The target was the lipoate protein ligase C-terminal domain-containing protein from Mycoplasmopsis cynos.

Target sequence (possibly a single domain): MLGKNPEFSFFSEKKLDGGILGINANVKENKITQIKFEGDFLTLLGTEYIEKLLINQDFEKANIRKILLMVENLENYFGQISVNEIIDIMFGE

Starting nanobody (VHH), numbered sequentially: EVQLVESGGGLVQTGDSLRLSCAASGSTSPFTVAAWFRQAPGKQRELVARVFDSGSTDYADFAKVRFTISRDTAKQTVYLQMSSLRPEDTAVYYCAVAVDFRNYWGQGTQVTVSS

Predicted complex (target, then binder):
């Protein structure tokens, strides 16, 4: 048990004013290797573009916040769900 | 599989009222979010109004005074009451819902407002 370096499977979900958002992620050596956004929120463009932006990024609150804040027209991907709400779900707040 | 059937669109005159309906079939789960969007010729699809399962509502600025979204959870139906219609409200109106971790969209209903 102690000598094993396990792959982490991460899932977090929260009911928000903008819908339900769930996040599945795999993180290895502090980098996101896979991520999928799911939930009951309305999205015009889907979330795949945002998922791709986050691959190989450091799984660190300030880094992920910076990336999400740079996305033009985030509401097209997440509806009324905000950057702060996404960060809160990803980092257990 | 959820199917959305929109109704209530048509040709009306400036100042008229119109009520759009969106009936859902195929799922018994309550909608987490239901909304109306619209798309005028040559423009991007835009939010008109949405209602959450909490009962909270959110409106685009152009809709805040003249339009009202509502839902009948027993019938799985979403309504858009439109009042004081103007020619710039001419568009295809789309119903959308989020339920069971998916988005579903109706085919759209045409609203045309003549002067």
């Amino acid at each position: 048990m102690l000598g094993k370096n396990p792959e982490f499977s991460f899932f977090s979900e929260k009911k928000l004013d903008g819908g339900i958002l769930g996040i599945n992620a795999n993180v290895k050596e502090n980098k996101i290797t896979q991520i999928k956004f799911e939930g009951d929120f309305l999205t015009l463009l889907g979330t795949e573009y945002i998922e791709k932006l986050l691959i190989n990024q450091d799984f660190e609150k300030a880094n992920i916040r910076k990336i999400l804040l740079m996305v033009e027209n985030l509401e097209n991907y997440f509806g009324q769900i905000s950057v702060n709400e996404i960060i809160d779900i990803m980092f257990g707040e | 599989e959820v199917q959305l059937v929109e109704s209530g669109g048509g040709l009306v005159q400036t100042g008229d009222s119109l009520r759009l309906s969106c009936a859902a079939s195929g799922s018994t789960s309550p909608f987490t979010v239901a909304a109306w969007f619209r798309q005028a010729p040559g423009k991007q699809r835009e939010l008109v109004a949405r209602v959450f399962d909490s009962g909270s509502t959110d409106y685009a600025d152009f809709a805040k005074v003249r339009f009202t979204i509502s839902r009948d959870t027993a019938k799985q139906t979403v309504y858009l009451q439109m009042s004081s219609l103007r020619p710039e409200d001419t568009a295809v109106y789309y119903c959308a819902v989020a339920v069971d971790f998916r988005n579903y969209w109706g085919q759209g209903t045409q609203v045309t407002v003549s002067s």

All structures and binding effects here were computed, and none was tested by experiment.

## F101R

In terms of predicted binding, F101R was an improvement over the starting design and became the current lead. In CDR3, F101 had rested against target G39. Arginine kept the backbone hydrogen bond to target D40 and added a salt bridge to E13, suggesting that this acidic patch suited a long, positive side chain.

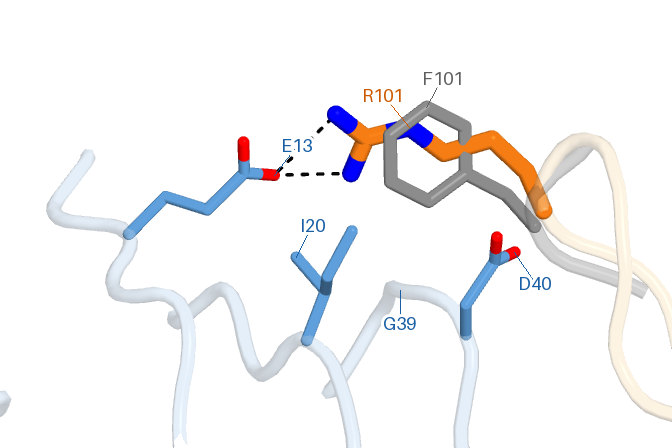
F101R, with the old side chain in gray, the new one in orange, and target E13, I20, G39 and D40 in blue. Dashes in these pictures mark polar contacts in a single prediction; the description keeps to bonds found in a majority of the models.

## R101A

The R101A variant was predicted to bind far less strongly than the current lead and was dropped. It could not be placed on the target with confidence. Alanine has neither the reach nor the charge to pair with target E13.

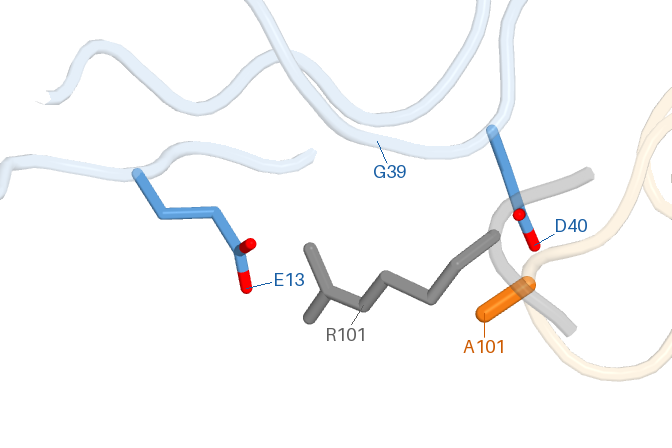
R101A laid onto the earlier design's pose, with target E13, G39 and D40.

## R101S

As for R101S, the binder ended up binding far worse in the model, and arginine stayed. The binding mode was again uncertain. A small hydroxyl group was apparently no substitute for the salt bridge to target E13.

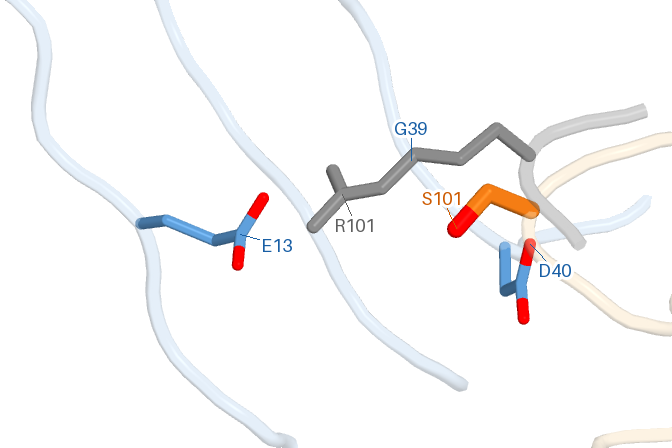
R101S superimposed on the earlier design's pose, with target E13, G39 and D40.

## V97N

When V97N was assessed, its computed binding was far weaker than the current lead's, and it was discarded. Both valine and asparagine only grazed target L42, so the contacts did not explain the loss. A polar residue here may have unsettled the base of CDR3.

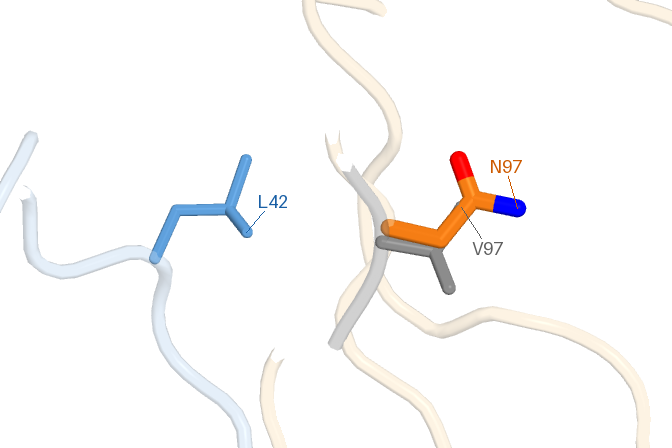
V97N beside target L42.

## R101L

For predicted binding, R101L was a large step backward and was not kept. Leucine could not form the salt bridge to target E13, and no reliable pose emerged. Since phenylalanine had supported a pose, charge was probably not the only consideration, and length or shape may also have mattered.

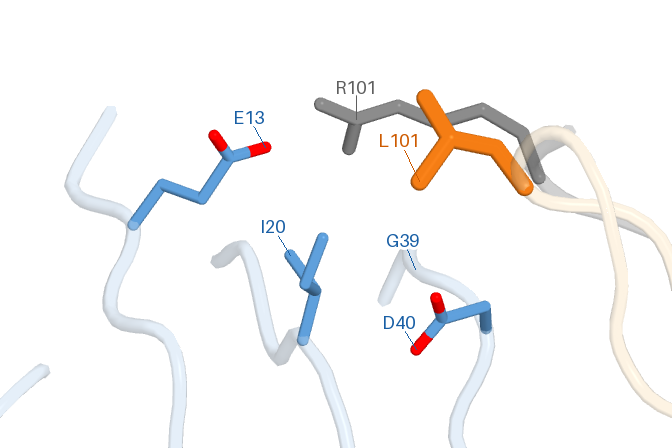
R101L with target E13, I20, G39 and D40.

## D58N

The D58N variant appeared in the model to bind more strongly than the current lead and replaced it. In CDR2, aspartate had only brushed target Q80, whereas asparagine packed against it. A neutral amide may have sat more comfortably near the acidic target residue E75.

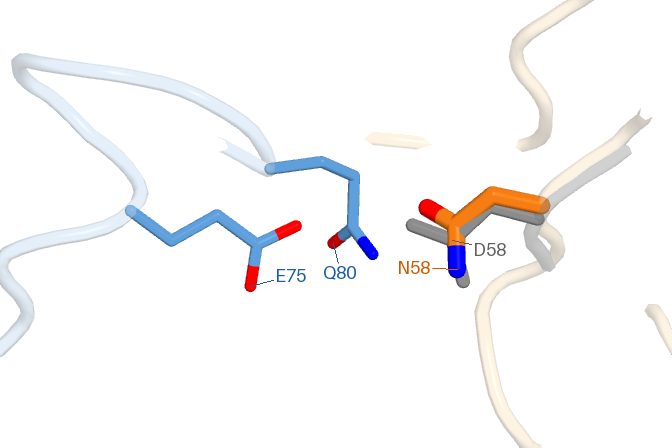
D58N with target E75 and Q80.

## N103D

With N103D, the binder was predicted to bind better, and this variant became the current lead. In CDR3, aspartate kept asparagine's packing on target L42 and its hydrogen bond to the T43 backbone, but lost the bond to the F41 backbone. Binder V33 took up contact with target F41 as A98 let go, binder T32 gained packing on target I20, and binder N58 formed a hydrogen bond to target Q80. The benefit may have come from this wider resettling.

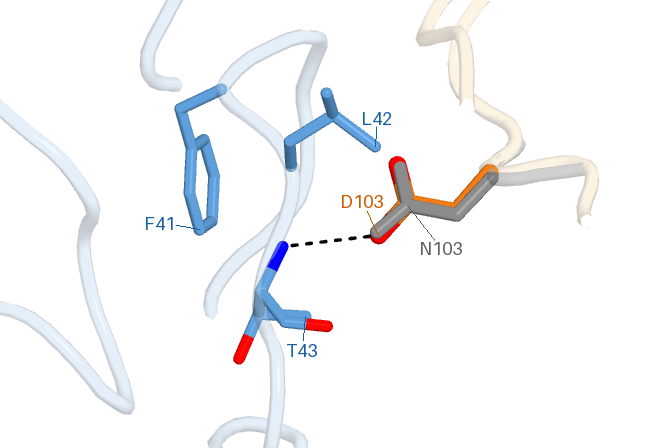
N103D with target F41, L42 and T43.

## T32K

Modelled binding for T32K was far weaker than for the current lead, so threonine was retained. In CDR1, lysine still lay against target G19, I20 and D40, but threonine's hydrogen bond to D40 was gone, as was the packing of binder R50 on target Q80. A short hydroxyl-bearing residue seemed to fit better than a long cation, even beside an aspartate.

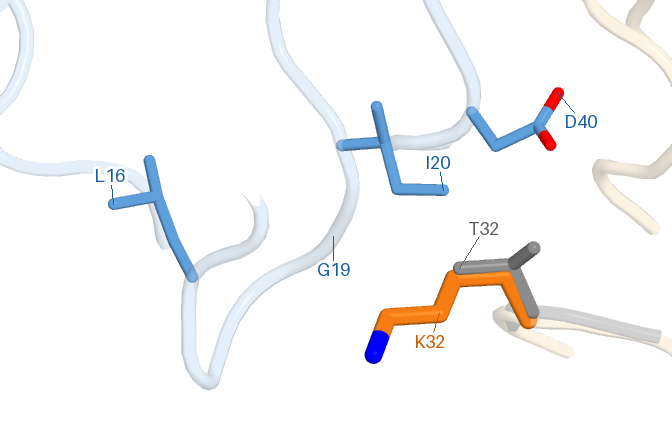
T32K with target L16, G19, I20 and D40.

## A98P

A98P was a major setback in predicted binding and was rejected. Like alanine, proline packed on target D40 and L42. However, binder T32 left target G19 and switched its hydrogen bond from the D40 side chain to the backbone, while binder R50 lost packing on target E75. The rigid ring may have distorted CDR3 and shifted the other loops.

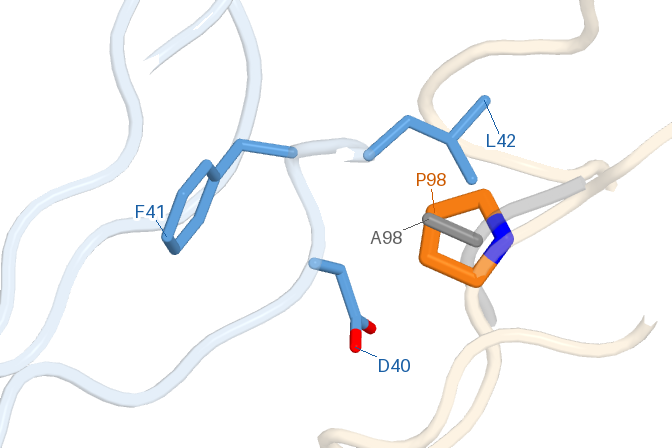
A98P with target D40, F41 and L42.

## R50L

The R50L variant was expected to bind far less strongly than the current lead and was set aside. In CDR2, arginine had lain along target E75, G79 and Q80 and formed a salt bridge with E75. Leucine reached only Q80, and binder V33 and N58 also lost packing. New contacts with target D17 and F41 apparently could not make up for the missing charge pair and reach.

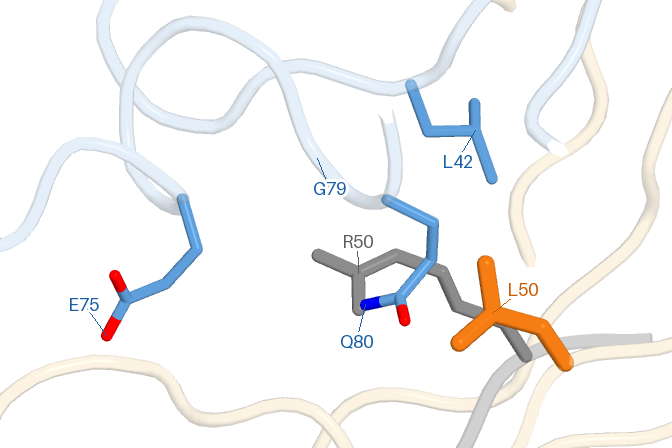
R50L with target L42, E75, G79 and Q80.

## V33Y

As for V33Y, predicted binding ended up far worse, and valine stayed. This CDR1 residue had nestled against target F41 and L42. With tyrosine, the model found no dependable arrangement, probably because the ring was too large for that space.

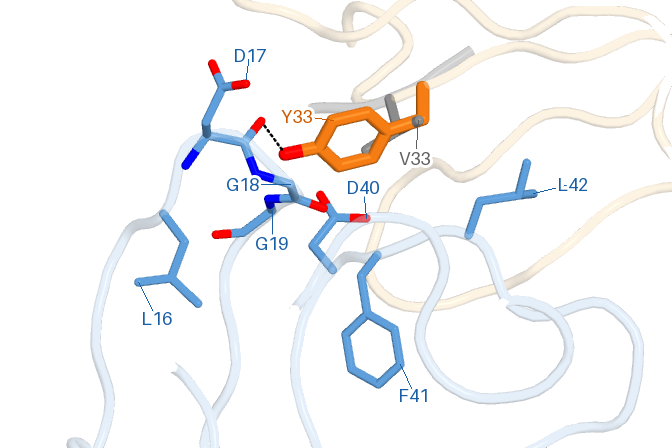
V33Y with target residues including G18, G19, D40, F41 and L42.

## D103A

On assessment, D103A was computed to bind far less strongly than the current lead and was dropped. Its position on the target was uncertain. Alanine removed the group that hydrogen-bonded to the target T43 backbone, a likely anchor for CDR3.

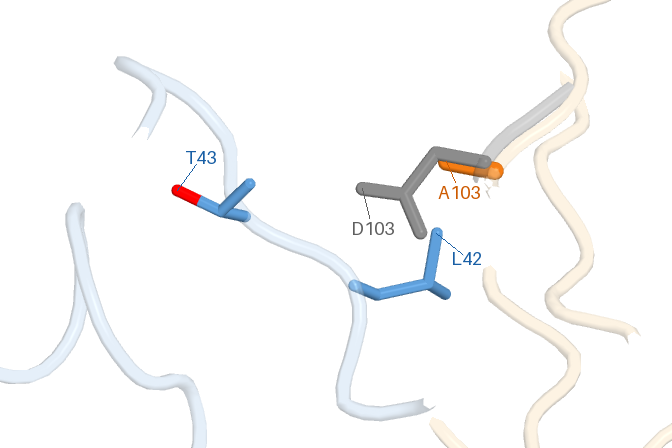
D103A laid onto the earlier design's pose, with target L42 and T43.

## A98Y

In terms of predicted binding, A98Y fell far behind the current lead and was not adopted. Alanine had fitted closely against target D40 and L42, whereas tyrosine gave no trustworthy pose. Together with A98P, this suggested little tolerance for either bulk or backbone constraint.

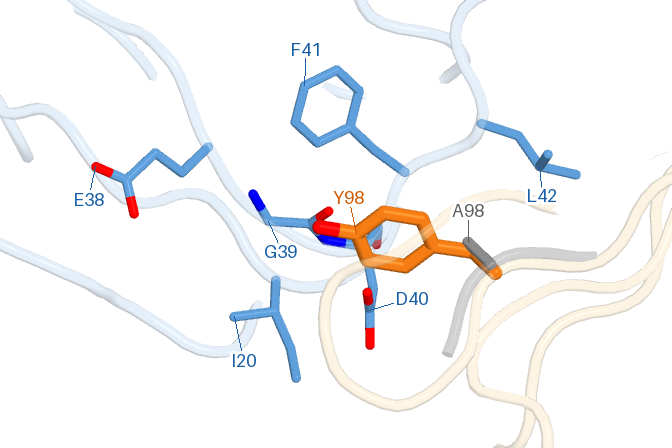
A98Y superimposed on the earlier design's pose, with target residues including D40, F41 and L42.

## D53L

The D53L variant seemed, by prediction, to bind far less strongly than the current lead and was discarded. In CDR2, aspartate had formed a salt bridge with target K15, while leucine made no consistent contact. Losing that charge pair was the likely cause.

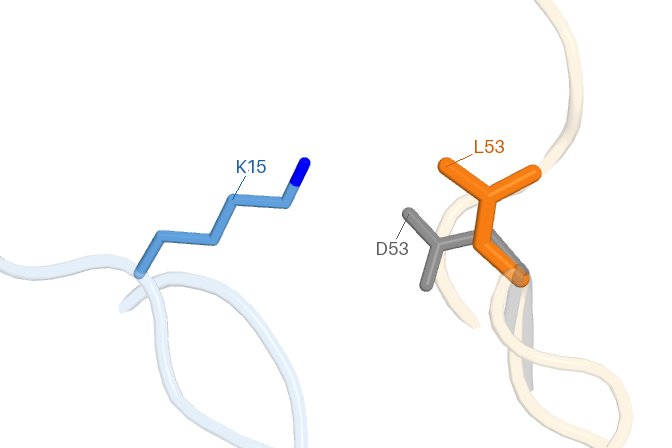
D53L beside target K15.

## F52M

With F52M, the binder was predicted to bind about as well as before, and the current lead was unchanged. Methionine preserved this CDR2 position's packing on target G18 and Q80 and also reached D17. Binder S54 and S56 gained hydrogen bonds to target D17, while binder R50 lost packing on target E75. These changes may have offset each other.

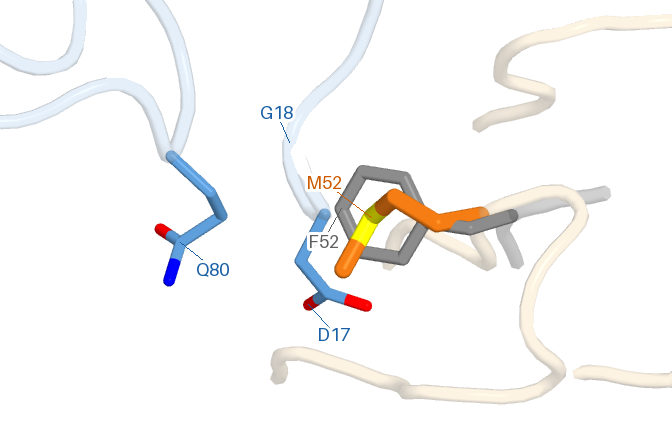
F52M with target D17, G18 and Q80.

## D103E

Computed binding for D103E was much weaker than for the current lead, and aspartate was kept. Glutamate still packed on target L42 but missed the hydrogen bond to the T43 backbone. Binder R50 bonded to the target L42 backbone, giving up its E75 salt bridge and its packing on E75 and Q80. With the charge unchanged, the extra length was the probable fault.

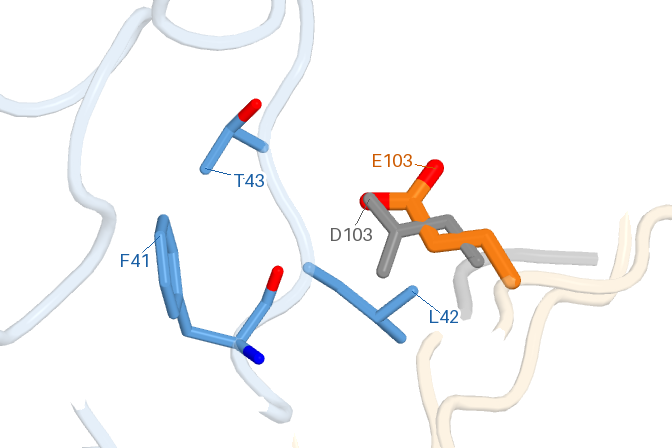
D103E with target F41, L42 and T43.

## R102I

R102I was a step backward in predicted binding and was not carried forward. In CDR3, arginine had only skimmed target G39 and D40, and isoleucine skimmed D40 alone. Binder R50 also lost its packing on target Q80, but these small changes offered no clear explanation.

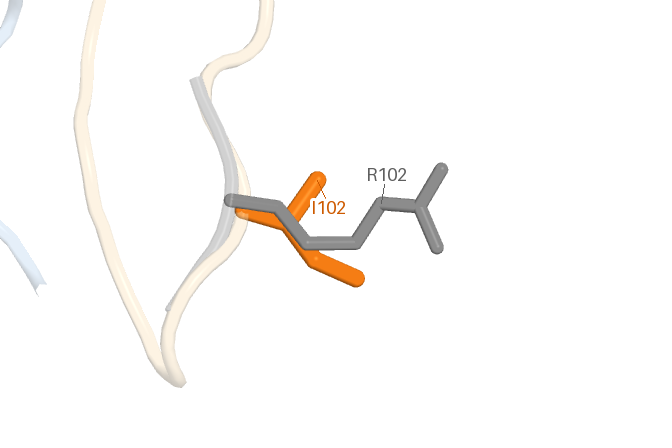
R102I, with no target residue close enough to be drawn.

## D103L

The D103L variant was modelled as binding far less strongly than the current lead and was rejected. Leucine packed on target L42 and T43, but its side chain could not hydrogen-bond to the T43 backbone. Binder V33 lost contact with target F41, and binder R50 lost packing on target E75 and G79. As with alanine and glutamate, the missing hydrogen bond seemed to matter.

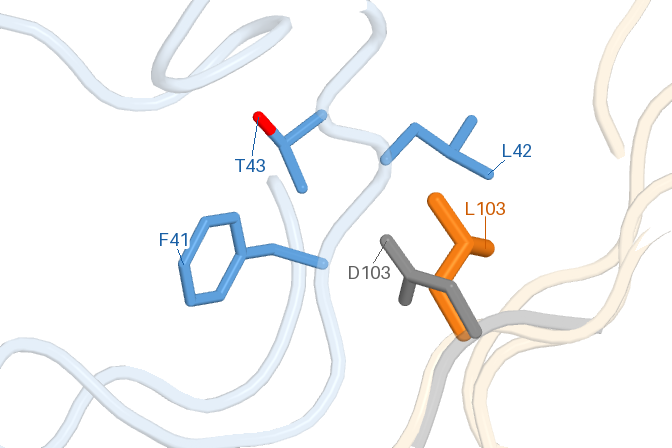
D103L with target F41, L42 and T43.

## Final design and target preferences

The best design combined F101R, D58N and N103D. It was predicted to bind far better than the starting nanobody, with a confidently modelled interface.

Final sequence: EVQLVESGGGLVQTGDSLRLSCAASGSTSPFTVAAWFRQAPGKQRELVARVFDSGSTNYADFAKVRFTISRDTAKQTVYLQMSSLRPEDTAVYYCAVAVDRRDYWGQGTQVTVSS

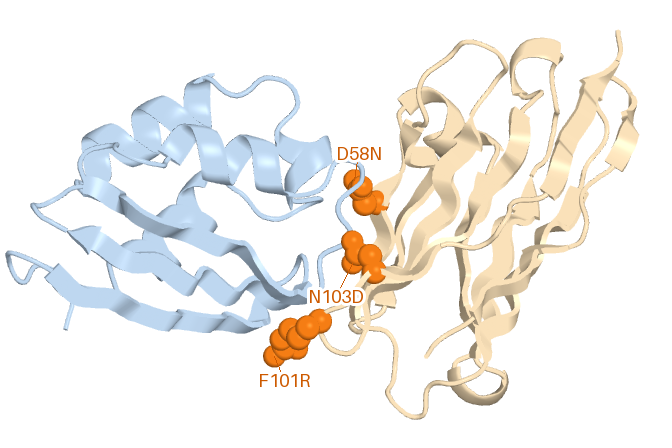
The final complex, with the target in pale blue, the binder in pale orange, and side chains that differ from the start as orange spheres.

The predictions favored a close fit around target D40 to L44. Small binder residues served best there: T32 hydrogen-bonded to D40, V33 packed on F41 and L42, and A98 packed on D40 and L42. Binder position 103 called for a short polar side chain able to bond to the target T43 backbone, with aspartate ahead of asparagine. Framework residues F37, R45 and W105 covered target L44, though they were never varied.

Around this core, the predictions favored complementary charges: binder R101 for target E13 and, in the final model, D40; binder R50 for target E75; and binder D53 for target K15. Beside target Q80, neutral asparagine was preferred to aspartate at binder position 58, while position 52 accepted phenylalanine or methionine.

The predictions argued against removing those salt bridges, adding bulk at binder positions 32, 33 or 98, placing proline at 98, and lengthening position 103 or making it nonpolar. They also favored keeping binder V97 and R102, although both made little contact with the target.